Reshaping a minibinder against a Psychrobacter diphosphokinase

The chemical problem at this site was how to cover a surface where aromatic rings, prolines and aliphatic side chains lay interspersed with acids and exposed backbone. Burying nonpolar surface generally pays, but each polar group stripped of its water needs a new partner. The target was 2-amino-4-hydroxy-6-hydroxymethyldihydropteridine diphosphokinase from Psychrobacter, an enzyme of folate biosynthesis, and the design was a 74-residue minibinder. All structures and outcomes here were computed, and none was confirmed by experiment.

Target sequence: MRDVQNTRAIDTLETIAPETVKALLISEVVLALGSNYQAKKHLAYVQDKLVALGEAHYSDAYQNPDFTATPERPKPDYVNQCVYLRLYQARTLVALQREFAALETDCNRCRGALMTTDTVRLVTMDIDTLLIKASDTSAEWQLLSNRMPLKAHEHIGVTALLAAMGLSDKGDMVESK

Starting binder: MEEEFMKLFEELMKKKDYTEEQEKRLRWYARKQYPIFESYAKSRNMSEKQYVRYMRQFLEILIEQFENYERKEQ

Folding the sequences together gives this model.
């Protein structure tokens, strides 16, 4: 039986500041996707576009309440999903973030006539880079410091993706079947 | 089992010095996270010990997420 050691292993991964990896060529990433407005549409759009960048694998999509919502002040739920992406061509973090920002802009453009009528912020699409792995054959997964600590749904998504891809974390022995 | 999940949540909250409003909000949010936790746990074929250990880890992550939110609001 698989155990929860994989979730602890994520907590032991090295963190790295985005500015220190500007020249690093990245071959694999884990992303967090989130939307609280027309989420099915925008998730599908991003998923379709990501296949041009590499081989993508998805966690379950989770309907997740806004953390600031209460029964007295309801807010739109998010749909959150993590993505493992193995790039066809290694890229710098800056290049990847430009691609992802363009996808966010595409989704936001569809919002053109929308007005928020209250204090509720509508998010068509947020794409956050959580983990990176350099193209070096000895590289290990690293957490981007600007995304730490991971949110609970991100931790579940990342854990599921790393386990499903047969990817081991540094430090702990992976139990066989 | 949601009852076990919420029982462990309350144990972890007792260690914190939260206001009544903070406890109410975090408790509500924790209940909403149970289906996400349970769906994942079912997919993993966990033993009872593994299940309880992961339940604790998950709840500790939720609490950390809450505390980070509270710090940013200052």

In the starting model, the binder's second helix lay across target strand residues Y62 and N64 and the loop from P65 to P71. Its third helix met the target helix bearing A152, H155 and I156. Each mutant was made from the incumbent, meaning the best design up to that point, and judged against it. Every swap was in the binder.

When introduced into this binder, W28V was predicted to impair binding severely. The tryptophan, on helix 2, had rested against target P65, A69 and P71, and with valine the binder could no longer be placed reliably. A small branched side chain probably could not span the loop as the broad indole had. The starting design remained the incumbent.

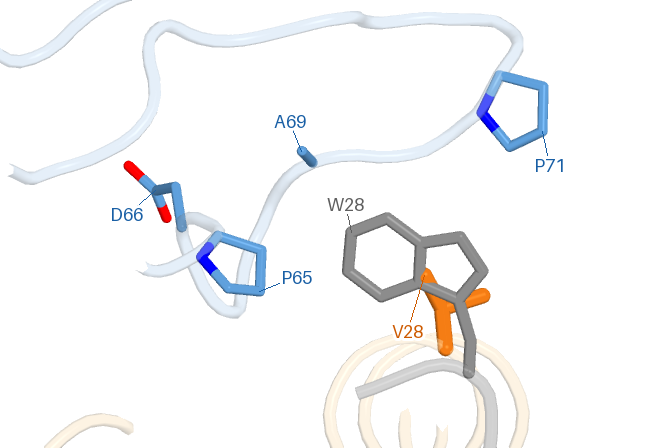
W28V near target P65, A69 and P71, with the old side chain in gray, the new one in orange and target residues in blue. The close-ups each come from a single predicted structure, whose polar contacts are dashed; a bond that most other predictions lack is treated as absent in the text.

In silico, S47N left affinity about where it was. The serine sat in a binder loop with no consistent target partner, and asparagine only grazed target D3. Elsewhere, binder Y54 gained a hydrogen bond to target H155, while binder R25 and I36 lost touch with target T70 and N64, respectively. These shifts may have offset one another, and the swap was not kept.

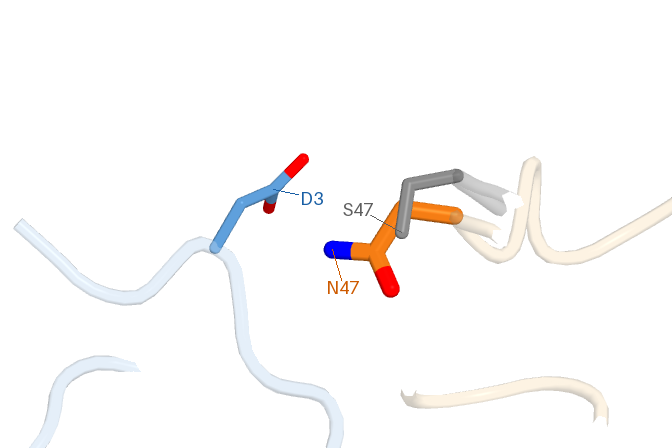
S47N shown with target D3.

Think of S39Q as a large upgrade to predicted binding. Serine at this helix 2 position had scarcely reached target D60, whereas glutamine lay against the ring of target Y62. Binder Y29 also picked up a hydrogen bond to the backbone of target P65. The longer side chain plausibly bridged a gap to the target strand while staying polar enough for the edge of an interface. This mutant became the incumbent.

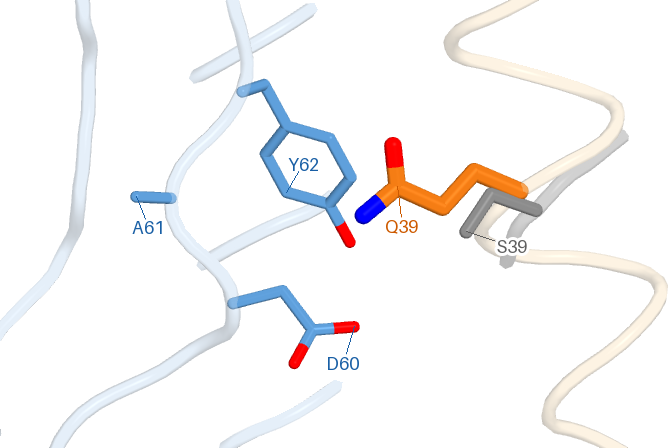
S39Q beside target D60, A61 and Y62.

Honestly, the Q65E mutant looked like a long step backward in the prediction. On helix 3, the glutamine had leaned on target F67 and K151 and hydrogen-bonded to the backbone of target A152. Glutamate yielded no trustworthy model of the complex. It has nearly the same shape but is charged and cannot donate a hydrogen bond, so I suspected that the neutral amide mattered. Glutamine stayed.

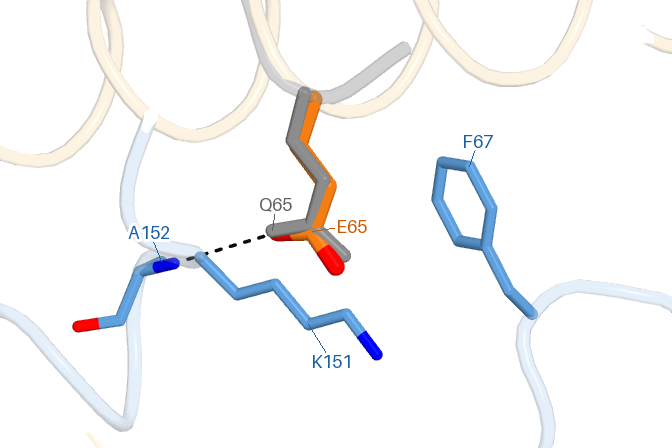
Q65E with target F67, K151 and A152.

For the binder carrying F58K, modelled association was strongly disfavored relative to the incumbent. The helix 3 phenylalanine had covered target A152 and I156, and the lysine mutant found no well-defined position on the target. The likely cost was trading a flat hydrophobic face for a flexible chain whose charge neither of those side chains could compensate. The swap was dropped.

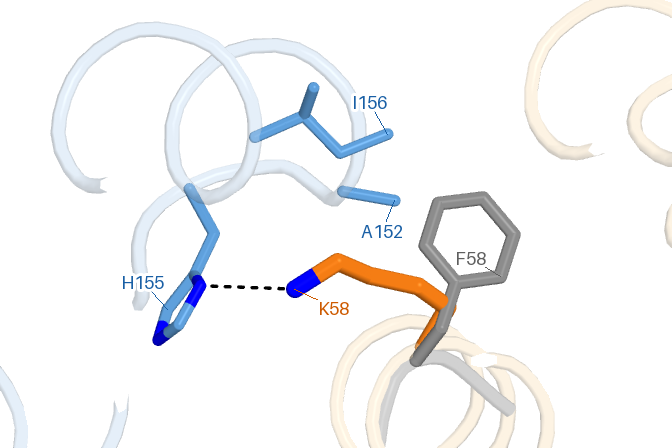
F58K near target A152, H155 and I156.

The computed effect of I36H on affinity was heavily detrimental. Isoleucine had reached from helix 2 to target Y62 and N64. With histidine the docking was too uncertain to read new contacts, but a polar, planar ring may have been a poor fit for a space that suited a branched hydrocarbon. The incumbent kept its isoleucine.

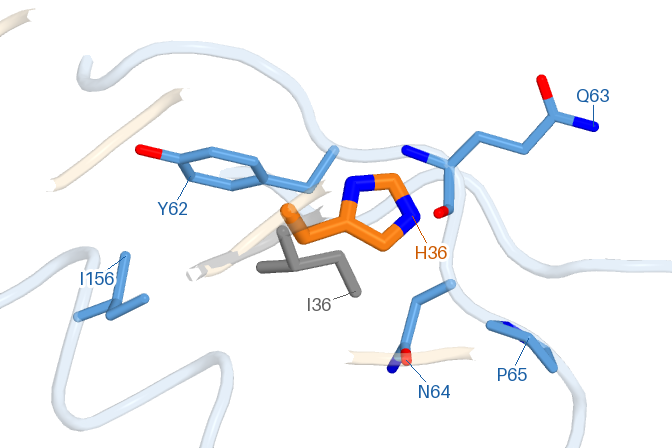
I36H laid onto the earlier design's pose, with target Y62, N64, P65 and I156.

Once introduced into the binder, Q65R was expected to weaken binding sharply. No dependable arrangement replaced the one in which glutamine touched target F67 and K151 and bonded to the A152 backbone. Arginine can donate hydrogen bonds, so having a donor was apparently not enough. Its extra length, or its positive charge beside target K151, may have been the obstacle, and it was discarded.

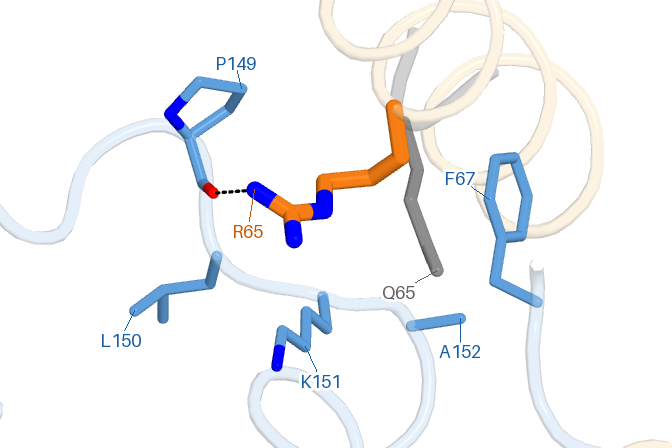
Q65R among target F67, P149, K151 and A152.

In silico, Q65I lowered affinity greatly. Isoleucine offered a nonpolar surface to target F67 and K151 but had no way to reproduce glutamine's bond to the target A152 backbone, and the complex was left unresolved. With an acid, a base and a hydrocarbon all faring badly, the simplest reading was that this position needed both the reach and the hydrogen bonding of glutamine. The incumbent stood.

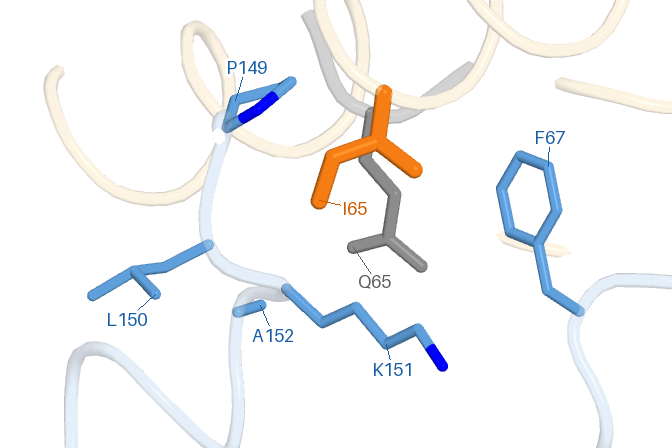
Q65I alongside target F67, P149, K151 and A152.

Think of K32R as an upgrade to modelled binding. The helix 2 lysine had lain against target P65, and arginine held that contact while adding a salt bridge to target D77. Both residues are positive, so the gain probably came from geometry, with the longer side chain and its broad guanidinium engaging a carboxylate that lysine had not. K32R joined S39Q in the new incumbent.

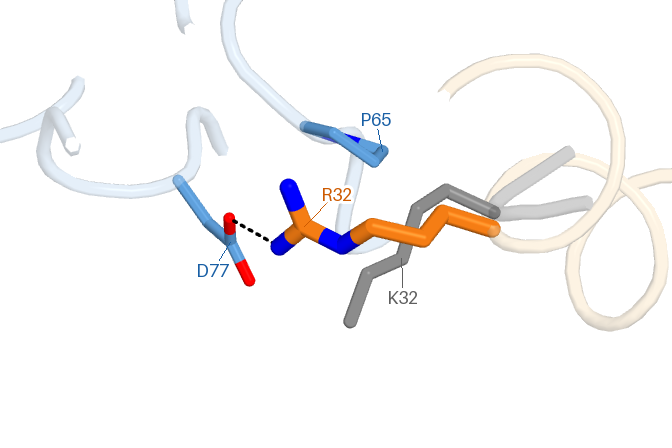
K32R with target P65 and D77.

Frankly, the Y29E mutant looked like a major setback for predicted affinity. This helix 2 tyrosine had nestled against target P65 and F67 and hydrogen-bonded to the P65 backbone. The glutamate mutant could not be docked with any assurance. I inferred that a carboxylate was costly to bury among nonpolar rings and backbone carbonyls, to which it could donate no hydrogen bond. Tyrosine was retained.

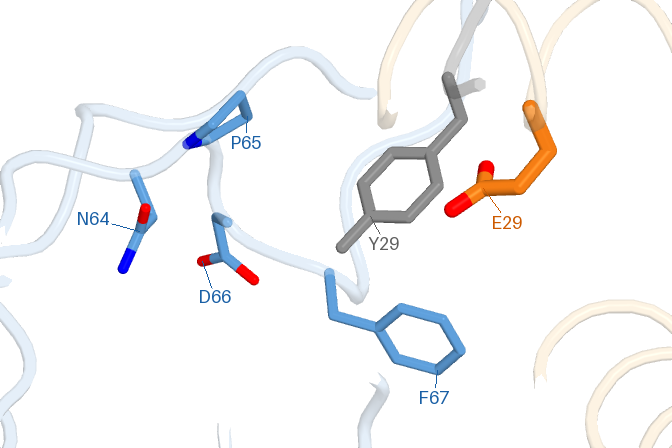
Y29E beside target N64, P65, D66 and F67.

For the binder carrying I61F, association was computed to be far less favorable than for the incumbent. The helix 3 isoleucine had fitted against target A152 and H155, while phenylalanine gave no credible bound arrangement. Since both side chains are hydrophobic, size or shape was the likelier problem: a rigid ring may not have had room between the two helices. The swap was set aside.

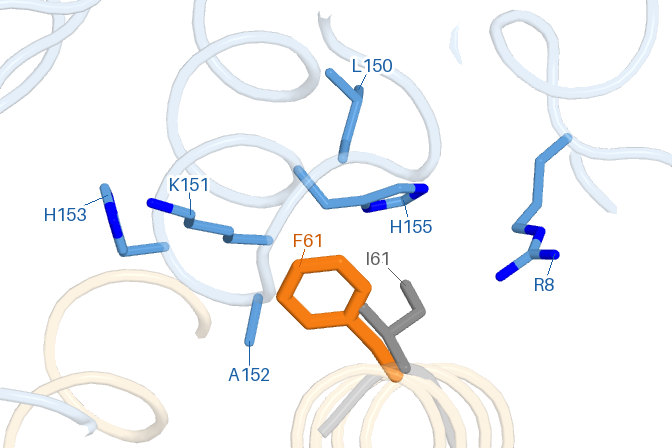
I61F laid onto the earlier design's pose, with target K151, A152, H153 and H155.

The predicted effect of Q33H on affinity was detrimental. Glutamine on helix 2 had hydrogen-bonded to target N64, and histidine settled against target P65 instead. Binder Y29 also lost its bond to the target P65 backbone, binder L62 came away from target A152, and binder F66 from target F67. The ring seemed both to forfeit a polar partner and to unsettle its neighbors, and it was not carried forward.

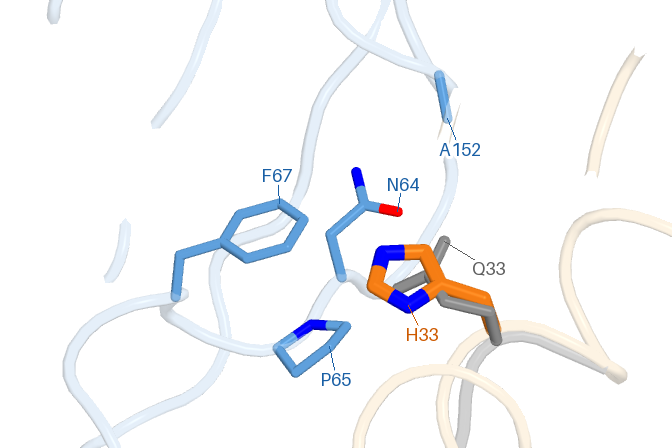
Q33H near target N64, P65, F67 and A152.

When placed in this binder, L62E was predicted to impair binding badly. The leucine on helix 3 had touched target A152, and with glutamate the binder's placement became unreliable. An alanine methyl group offers nothing to a charge that has shed its water, which may explain the loss, although disturbed packing within the binder was also possible. Leucine stayed.

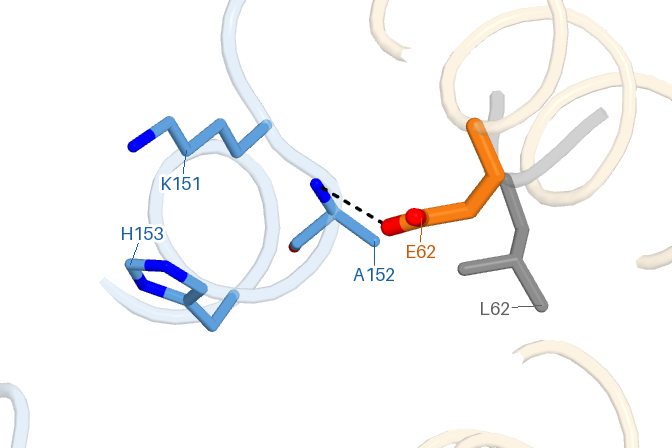
L62E with target K151, A152 and H153.

In silico, Q33Y reduced affinity. Tyrosine gave up the hydrogen bond to target N64 and spread across target P65, F67 and A152. Binder Y29 lost both its contact and its hydrogen bond with target P65, bonding instead to the backbone of target F67 and A69, and binder R25 left target T70. Both rings tried here had sacrificed the N64 bond and disturbed binder Y29, suggesting that added contact did not repay the loss of that network. The incumbent was unchanged.

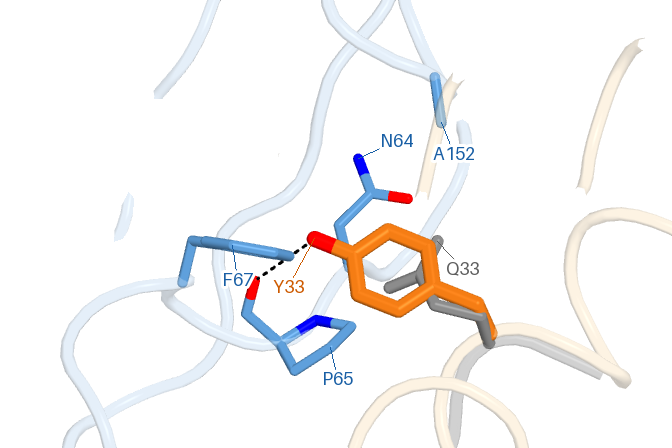
Q33Y among target N64, P65, F67 and A152.

Think of Y40F as an upgrade to computed binding. The helix 2 tyrosine had sat against target I156 and A160; without its hydroxyl, the ring met target Y62, I156 and T159. Binder I61 gained contact with target K151, while binder Y54 lost contact with target I156. Removing the polar tip perhaps let the ring settle more comfortably into a largely nonpolar patch. This mutant became the incumbent.

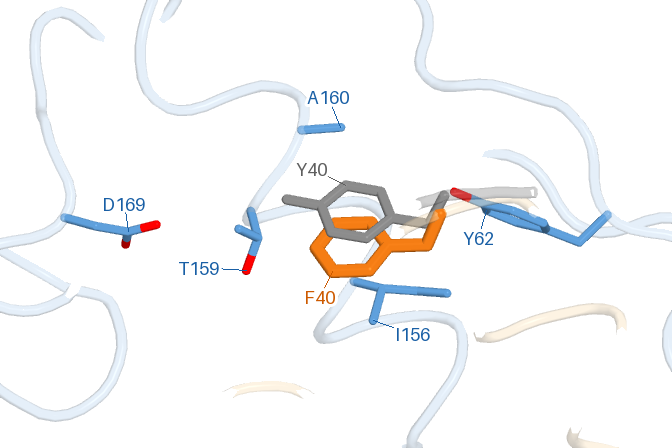
Y40F beside target Y62, I156, T159 and A160.

Honestly, the Y29Q mutant looked like a wash in the prediction. Tyrosine had contacted target P65 and F67, with hydrogen bonds to target N64 and the P65 backbone. Glutamine stayed against F67 and bonded to the backbone of target F67 and A69. Binder L62 gained contact with target F67, but binder R25 lost its bond to that residue's backbone and binder Q57 parted from target H155. Set beside Y29E, this suggested that the ring was dispensable if a neutral donor replaced it. The swap was not adopted.

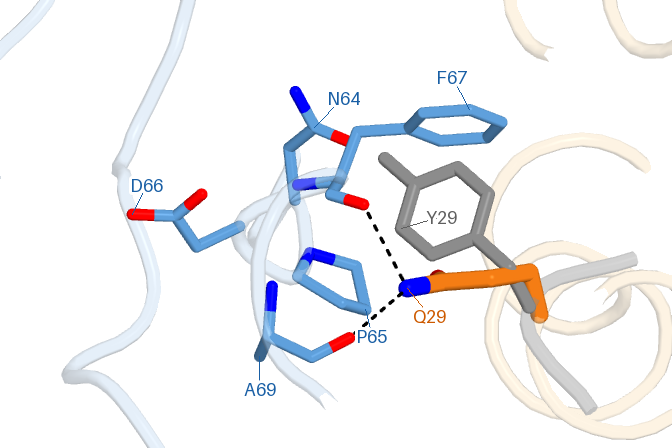
Y29Q with target N64, P65, F67 and A69.

The best design overall carried S39Q, K32R and Y40F, all on helix 2. It was predicted to bind far better than the starting design, and its interface was modelled with confidence.

Final binder: MEEEFMKLFEELMKKKDYTEEQEKRLRWYARRQYPIFEQFAKSRNMSEKQYVRYMRQFLEILIEQFENYERKEQ

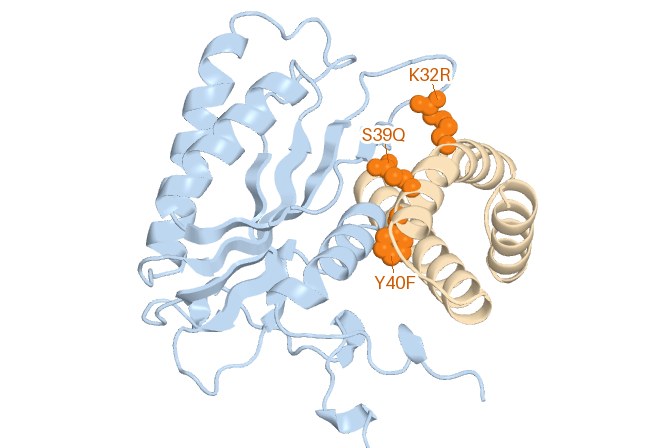
The whole final complex, with the target in pale blue, the binder in pale orange and the side chains changed by S39Q, K32R and Y40F as orange spheres.

Taken together, the predictions favored a binder with closely fitted nonpolar side chains: tryptophan at 28 over the target loop around P71, isoleucine at 36 and phenylalanine at 40 by target Y62, and F58, I61 and L62 against the target helix around A152. Among polar binder residues, they favored glutamine at 33 for target N64, glutamine at 65 for the target A152 backbone, and arginine at 32 for target D77. Glutamine was also preferred at 39, where it met target Y62 and, in the final model, bonded to the target A61 backbone. Binder position 29 accepted tyrosine or glutamine, both neutral donors to the target loop. Binder R44 and R53 formed salt bridges to target D169 and D172 in the final model, but no swap tested their worth.

The predictions argued against putting charge at binder positions 29, 58, 62 and 65, shrinking 28, placing a polar ring at 36 or a bulky one at 61, and giving up the amides at 33 and 65, even in exchange for more hydrophobic surface.